# Walking a nanobody across an acidic-edged site on a GNAT acetyltransferase

One glutamate gave this site its character: three positively charged side chains of the starting binder converged on it. The target was an acetyltransferase of the GNAT family from Pseudomonadota, and the binder was a nanobody.

Target sequence: MPELTDPLKALLSFQHALQNRMVVPRPGELDPSVLVYADRPAGEPRFTYVRLEGLKVAALVNFTPSDPFEPGIPCYGIGYAVHQNFRGQGRAQSLVKAAIAELRNGLARNGIPIFHIEAIVGADNIASQHVAAATLSPDAKPGTDQYSGVPIFQYVRKIEPR

Starting binder sequence: QVQLVESGGGLVQAGGSLRLSCAASRRIDSFYFMAWFRQAPGKEREFVAKIRIRSGKLTYGDSVKGRFTISRDKGKNTVYLQMDSLKPEDTAVYYCAAKSGGGYGGFPDYIDYWGQGTQVTVSS

Structure prediction before any mutation:
Amino acid sequence: MPELTDPLKALLSFQHALQNRMVVPRPGELDPSVLVYADRPAGEPRFTYVRLEGLKVAALVNFTPSDPFEPGIPCYGIGYAVHQNFRGQGRAQSLVKAAIAELRNGLARNGIPIFHIEAIVGADNIASQHVAAATLSPDAKPGTDQYSGVPIFQYVRKIEPR
Amino acid sequence: QVQLVESGGGLVQAGGSLRLSCAASRRIDSFYFMAWFRQAPGKEREFVAKIRIRSGKLTYGDSVKGRFTISRDKGKNTVYLQMDSLKPEDTAVYYCAAKSGGGYGGFPDYIDYWGQGTQVTVSS
Repeated sequence: MPELTDPLKALLSFQHALQNRMVVPRPGELDPSVLVYADRPAGEPRFTYVRLEGLKVAALVNFTPSDPFEPGIPCYGIGYAVHQNFRGQGRAQSLVKAAIAELRNGLARNGIPIFHIEAIVGADNIASQHVAAATLSPDAKPGTDQYSGVPIFQYVRKIEPR
Repeated sequence: QVQLVESGGGLVQAGGSLRLSCAASRRIDSFYFMAWFRQAPGKEREFVAKIRIRSGKLTYGDSVKGRFTISRDKGKNTVYLQMDSLKPEDTAVYYCAAKSGGGYGGFPDYIDYWGQGTQVTVSS
């Protein structure tokens, strides 16, 4: 059966890539405690933001392109995860806020000052819903994920210049 | 379980054309995208082309832009790769791939389903 993409897989995979020097992330321009990695899997940009605790990835946020809501305004789907050993301390919310600021800064420098961020969160994932409500929009839109068929809430935030 | 079955591979002279097909065992509009990758002996797997099934947005690898065209037929649950102006460097096993959800997957691989591959050989 199709299922929602699980951002924890991205966190664990990034940990492996970091340990094996397959990726070399850079400090964020706005917040040096955030490490930033950009790549182009299958020809489209992906932006990854992590915070470490020692040598371990404690939290991850990534952005990948998704279909736009408005012509000419890019949309990025957001995923976020916190490693099980580091949960319960607001790490997802903190990193999402920092990652959005870094992404806005970087996209503006590259001629993209306006974009949407979309989160698709499973209806049974209360913790992720609280993060999306706090960081993206208080207005969750109920629905069904068109690919997996599971119940979800959609959160959309439009990012504009300053 | 999802099955992707490639066909249309074979031997072709340089400058020639081939059309690959990838038939899916379920409706392709249930996938976020379908794609073609290729792997030559002793080399890493390389991205060739991608199509977002619902929007039709196309993405191509730099080495094939202008020569290869990806397309879809939702009614036949099939994705195609038209390969024109073939070069010996295009010799590889070509794999069909599909992603079921939005693209938030792991590093470096984020593909949910792979076909078994079809051989393309371009002779000089």

Numbering runs sequentially along each chain, not by an antibody scheme. Every structure and every outcome below was computed, and none was measured.

The glutamate is the target's E44. The binder's K50, R52 and K57, all in CDR2, formed salt bridges with it, and R52 also reached the target's D67. Elsewhere, the binder's F107 in CDR3 lay among the target's S13, F14, Y37 and R46, while its Y32 in CDR1 packed against the target's Y147. Each mutant was compared with the template, meaning the best design so far, and replaced it only if predicted to bind better.

## 1. Y110W

With Y110W applied, binding to the target was predicted to be greatly reduced, so the template stayed as it was. Y110, in CDR3, had packed on the target's P41 and A42, and its side chain had hydrogen-bonded to the backbone of A42. The model could not settle on a placement for the mutant, so W110's own contacts are unknown. Tryptophan is bulkier than tyrosine and lacks its hydroxyl, which may be why it suited this spot poorly.

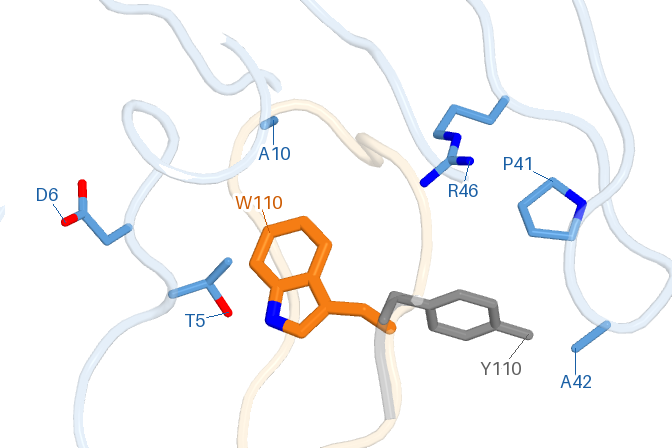
Close-up of Y110W laid onto the earlier design's pose, with the old side chain gray, the new one orange and target residues including P41, A42 and R46 blue. In every panel, a dashed line is a polar contact in that particular model; some don't hold up in repeat predictions, and the text doesn't count them.

## 2. G102L/G106E

Against the template, the G102L/G106E mutant was predicted to lose heavily on affinity, and it was set aside. Both residues sit in CDR3. G102 had made a backbone hydrogen bond to the target's T5, and G106 had only grazed K9, A10, S13 and R46. No reliable pose emerged for the mutant. A glutamate near the basic K9 and R46 might have seemed attractive, so charge alone does not account for the result, and the pair does not show which substitution did the harm.

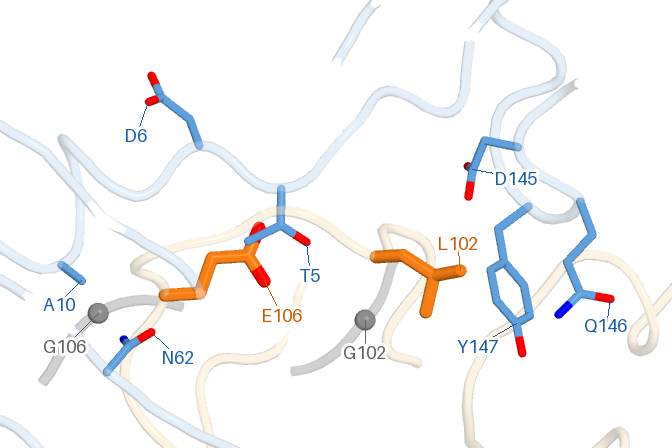
Close-up of G102L/G106E laid onto the earlier design's pose, with target residues including T5, A10, N62 and Y147.

## 3. F31S/Y104W

Checked in silico, F31S/Y104W looked like a severe downgrade, and the template was kept. F31, in CDR1, had touched the target's Y147 only lightly. Y104, in CDR3, had packed on T5, G77 and I78. The mutant's pose was too uncertain to read new contacts from. Serine gives up an aromatic ring and tryptophan adds bulk; either change could have hurt, but the two were not separated.

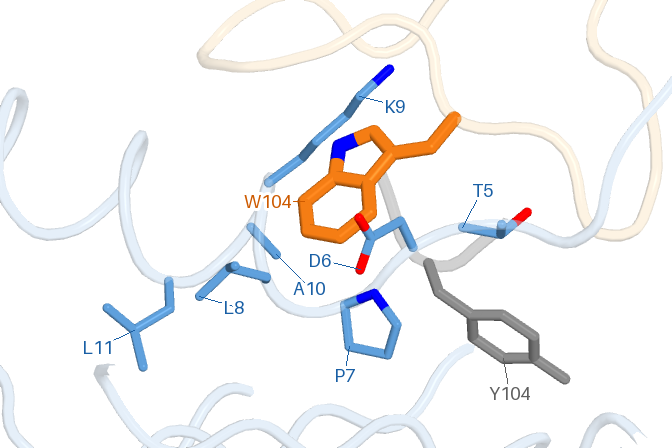
Close-up of Y104W laid onto the earlier design's pose, with target residues including T5, P7, K9 and A10.

## 4. S55W

The binder bearing S55W was predicted to stick to the target much worse than the template, which therefore remained in place. S55, in CDR2, had formed a hydrogen bond with the target's D67. With tryptophan there, the model offered no trustworthy arrangement. A small hydroxyl-bearing side chain had been exchanged for a large, mostly nonpolar one, probably a poor partner for an acidic residue.

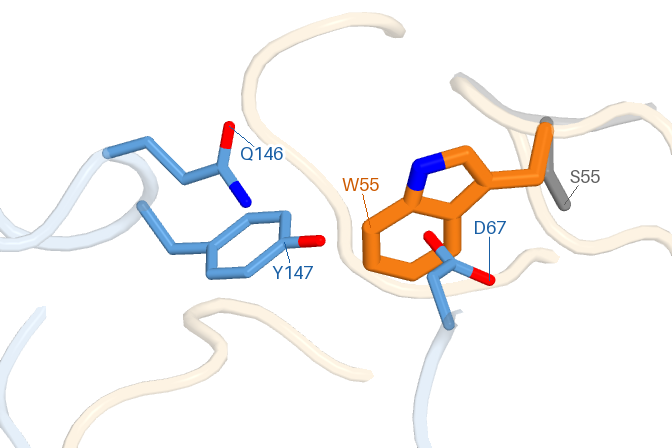
Close-up of S55W laid onto the earlier design's pose, with target residues D67, Q146 and Y147.

## 5. S100T

For the S100T substitution, the binding call was weakened relative to the template, which was not replaced. The drop was plain, though not of the size seen in the earlier mutants. S100, in CDR3, had only brushed the target's Y147, and T100 made similarly light contact with E3 and T5 instead. Threonine keeps the hydroxyl and adds one methyl group. Contacts this slight do not explain the loss.

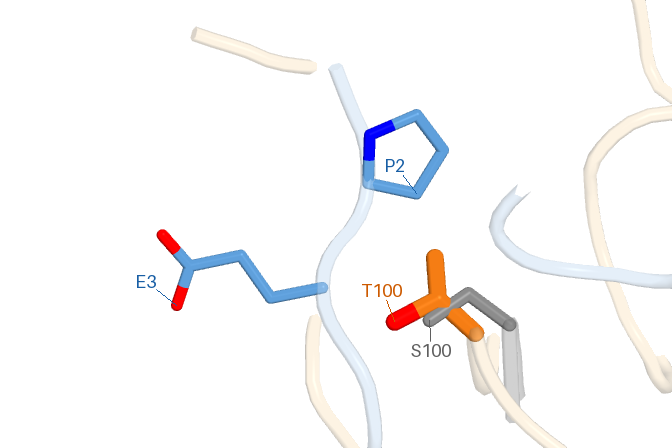
Close-up of S100T, with target residues P2 and E3.

## 6. F107H

With F107H applied, predicted binding was sharply reduced, and the template carried on unchanged. F107, in CDR3, had packed on the target's S13, F14, Y37 and R46, with its backbone hydrogen-bonded to S13. The mutant gave no pose firm enough to interpret. Histidine is smaller and more polar than phenylalanine, so it was probably less at home beside the aromatic F14 and Y37.

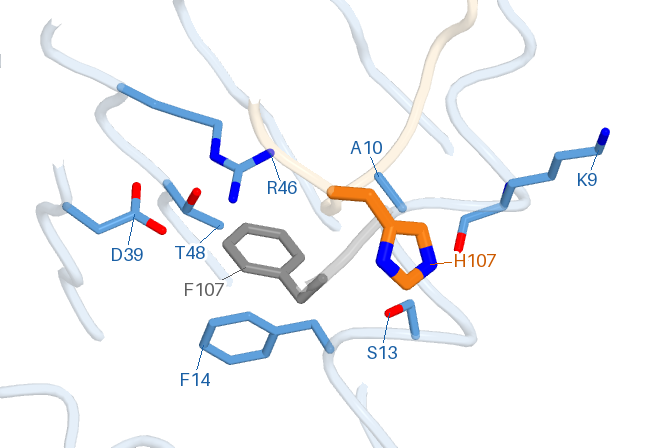
Close-up of F107H laid onto the earlier design's pose, with target residues including S13, F14, R46 and T48.

## 7. Y110M

Against the template, the Y110M mutant was predicted to lose on affinity by a wide margin, so Y110 stayed. This was the same tyrosine that had packed on the target's P41 and A42 and hydrogen-bonded to the backbone of A42. Again the model left the mutant's placement unresolved. Methionine is nonpolar but has neither the ring nor the hydroxyl, so greasiness alone was apparently not enough here.

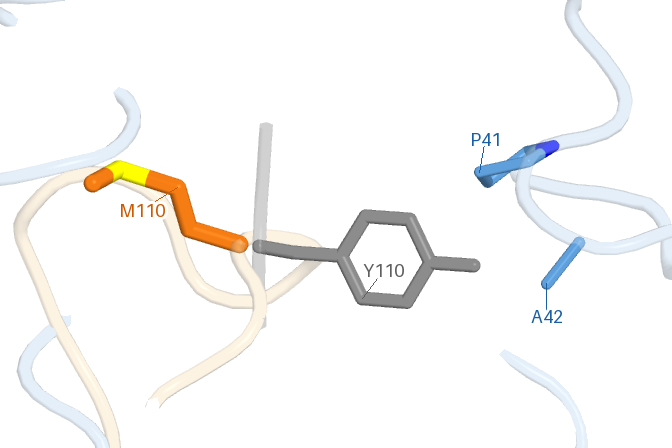
Close-up of Y110M laid onto the earlier design's pose, with target residues P41 and A42.

## 8. G102H

Checked in silico, G102H looked like an upgrade, and it became the new template. The backbone hydrogen bond from position 102 to the target's T5 survived, while the histidine side chain packed on S66 and G77. In exchange, the binder's Y104 no longer packed on T5. The likeliest reason for the gain is simple: histidine supplied contact surface where glycine had no side chain.

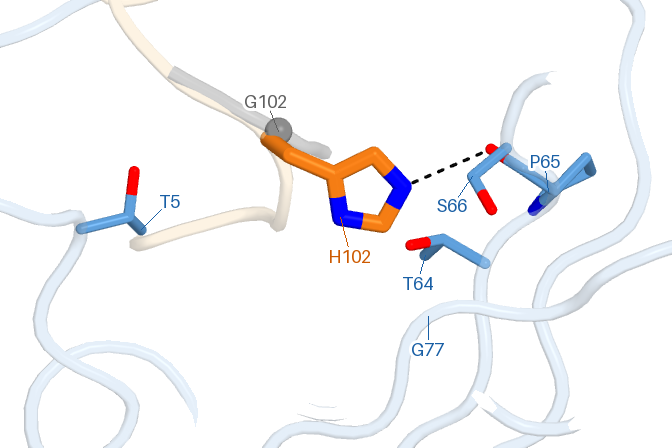
Close-up of G102H, with target residues T5, T64, P65, S66 and G77.

## 9. R54S

The binder bearing R54S was predicted to stick to the target less well than the template, so the H102 design was retained. R54, in CDR2, had packed on the target's Q146 and Y147, and its side chain had hydrogen-bonded to the backbone of Q146. S54 kept only a faint touch on Q146. Serine was probably too short to replace what the long arginine had been doing.

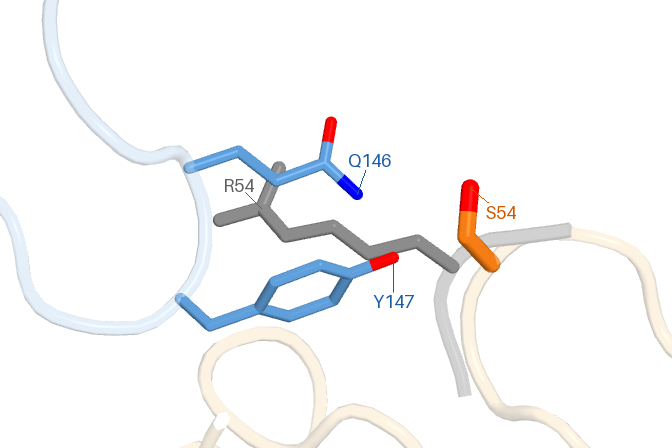
Close-up of R54S, with target residues Q146 and Y147.

## 10. F107H, on the H102 template

For F107H, now tested beside H102, the binding call was again strongly weakened, and the template held. In this background F107 had packed on the target's A17 and V23 as well as S13, F14, Y37 and R46, and its backbone still bonded to S13. The mutant's pose was once more unclear. The earlier inference still fits: a smaller, more polar ring was a poor substitute in largely nonpolar surroundings.

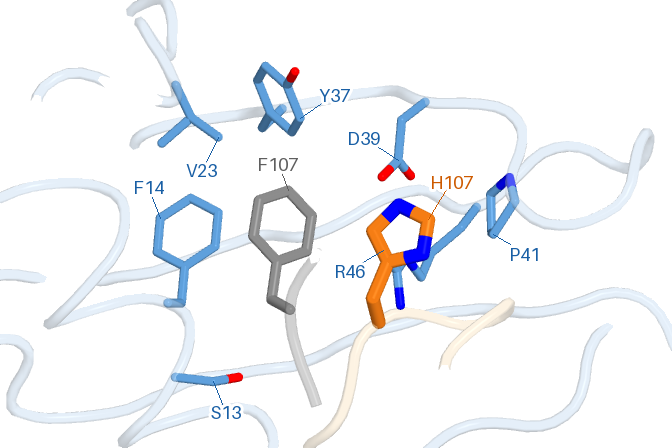
Close-up of F107H laid onto the earlier design's pose, with target residues including F14, V23, Y37 and R46.

## 11. G101S/G103T

With G101S/G103T applied, binding was predicted to be reduced, and neither substitution was kept. Both positions lie in CDR3. G101 had lightly touched the target's T5 and Y147; S101 touched E3 and T5 instead. Position 103 met T5 and T64 just as lightly before and after. These contacts do not explain the loss. Reduced loop flexibility is one possibility, since two glycines were replaced at once.

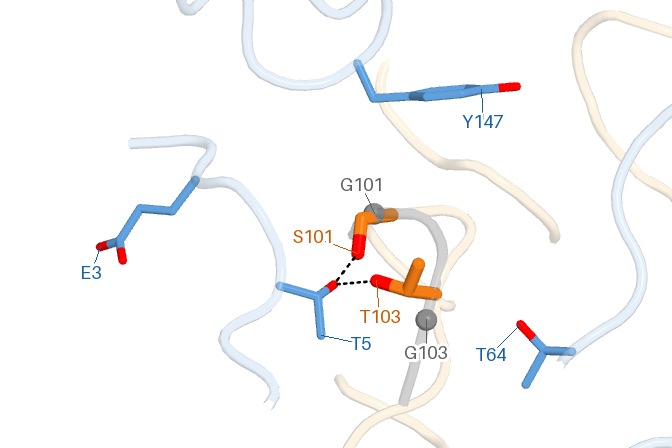
Close-up of G101S/G103T, with target residues E3, T5, T64 and Y147.

## 12. S30I

Against the template, the S30I mutant was predicted to lose on affinity, so S30 remained. This CDR1 serine had made slight contact with the target's Y147. I30 kept that contact and added an equally slight one with P2. On contacts alone the mutant looked no poorer, so the cause of its lower ranking is not visible at the interface.

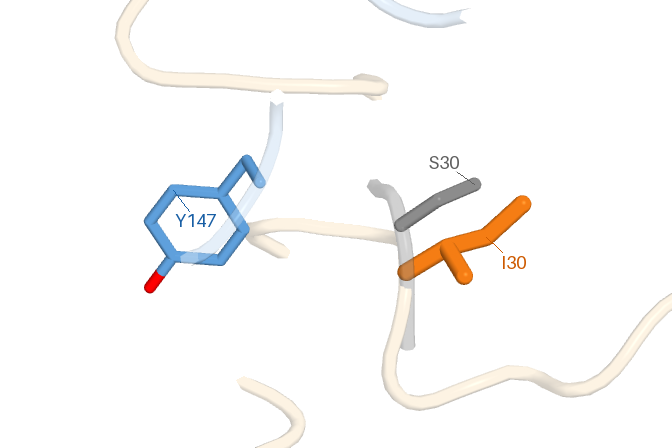
Close-up of S30I, with target residue Y147.

## 13. Y32W/Y104F

Checked in silico, Y32W/Y104F looked like an upgrade, and both substitutions joined H102 in the template. In CDR1, the side chain of Y32 had hydrogen-bonded to the backbone of the target's P65 while packing on Y147. W32 lost that bond but packed on S66 and Y147. In CDR3, Y104 had packed on R46 and T64; F104 packed on T5, P7, N62, I78 and G79, with a backbone hydrogen bond to R46. The binder's F33 also gained packing on A42, while R52 lost a hydrogen bond to the backbone of P65. Broader aromatic packing may have outweighed the lost polar contacts, but the pair leaves the credit undivided.

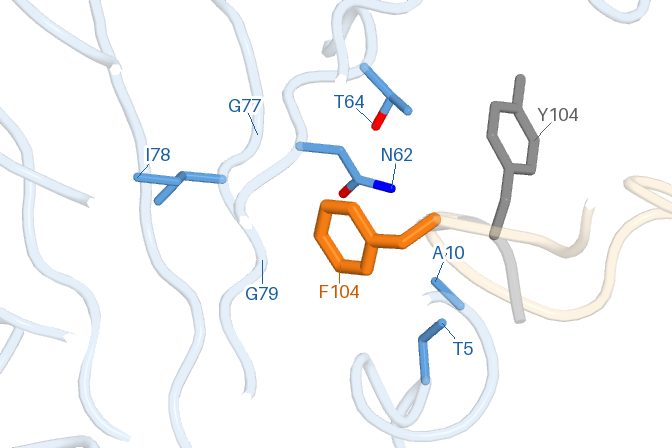
Close-up of Y104F, with target residues including T5, N62, I78 and G79.

## 14. P108L

The binder bearing P108L was predicted to stick to the target better than the template, and so it took over. P108, in CDR3, had packed on the target's M22. L108 packed on both A17 and M22 and made a backbone hydrogen bond to S13. Its neighbor F107 gained packing on A17 and V23 and a backbone hydrogen bond to R46, while F104 and G106 lost theirs to R46, and F104 lost its packing on T5. Leucine's flexible, nonpolar side chain probably suited A17 and M22.

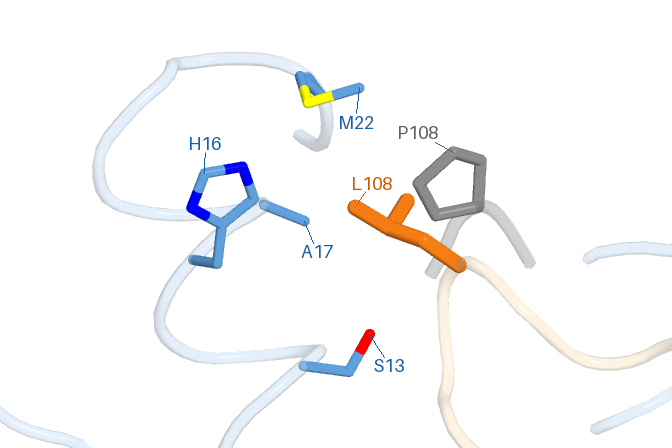
Close-up of P108L, with target residues S13, H16, A17 and M22.

## 15. R52K

For R52K, the binding call was weakened relative to the template, so the arginine stayed. R52, in CDR2, had bridged the target's E44 and D67 and packed on S66. K52 kept only the salt bridge to E44. Around it, W32 lost packing on S66 and D67, and S55 lost its hydrogen bond to D67; K99 gained one to T5. Both side chains are positively charged, but arginine's larger charged group was probably better able to serve two acids at once.

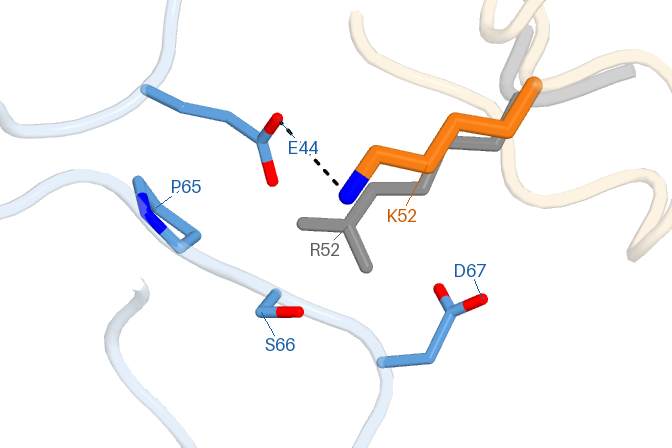
Close-up of R52K, with target residues E44, P65, S66 and D67.

## 16. G105R/Y110R

With G105R/Y110R applied, binding was predicted to be greatly reduced, and the template was left alone. G105 had barely met the target's K9 and A10. R105 packed on T5 and formed a backbone hydrogen bond with A10, but its positive charge came close to that of K9. Y110 had packed on P41, whereas R110 held no lasting contact. R26 gained packing on P2. Repulsion from K9 may have contributed, though the two substitutions cannot be judged separately.

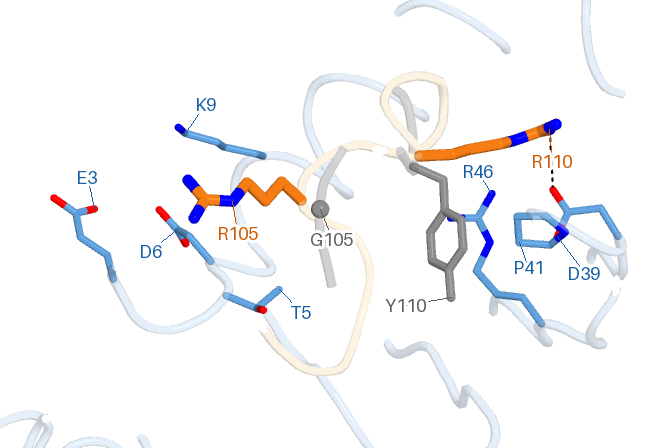
Close-up of G105R/Y110R, with target residues including T5, K9, P41 and R46.

## The design that came out ahead

The best design overall was the P108L mutant, which carried Y32W, G102H, Y104F and P108L together. It was predicted to bind far better than the starting nanobody, and its modelled interface was confident.

Final binder sequence: QVQLVESGGGLVQAGGSLRLSCAASRRIDSFWFMAWFRQAPGKEREFVAKIRIRSGKLTYGDSVKGRFTISRDKGKNTVYLQMDSLKPEDTAVYYCAAKSGHGFGGFLDYIDYWGQGTQVTVSS

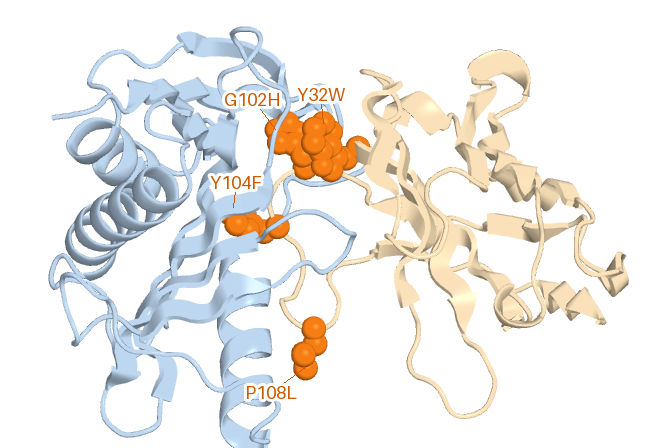
The whole final complex, with the target pale blue, the binder pale orange and the side chains that differ from the start shown as orange spheres.

## What this target wants from a binder

The predictions favor positive charge in CDR2 facing the target's E44 and D67. Arginine at 52 was preferred to lysine, apparently because it engaged both acids. K50 and K57 also met E44, but neither was varied. Position 55 favored a small, polar serine near D67 over tryptophan, and position 54 favored a long arginine along Q146 and Y147 over serine.

In CDR3, the predictions favor nonpolar side chains for the patch formed by F14, A17, M22 and V23. Phenylalanine at 107 beat histidine in two backgrounds, and leucine at 108 beat proline. At 110, beside P41, tyrosine outperformed tryptophan and methionine, and arginine also failed there, although alongside G105R.

Histidine at 102 was favored over glycine. Tryptophan at 32 and phenylalanine at 104 were favored as a pair, so their separate worth remains open.

What to avoid follows from the same predictions: bulk at 55, polar replacements at 107, and, more tentatively, added positive charge near K9. Changes at 30 and 100, and the paired change at 101 and 103, also ranked lower despite touching the target only lightly. A quiet-looking position is therefore not necessarily free to change.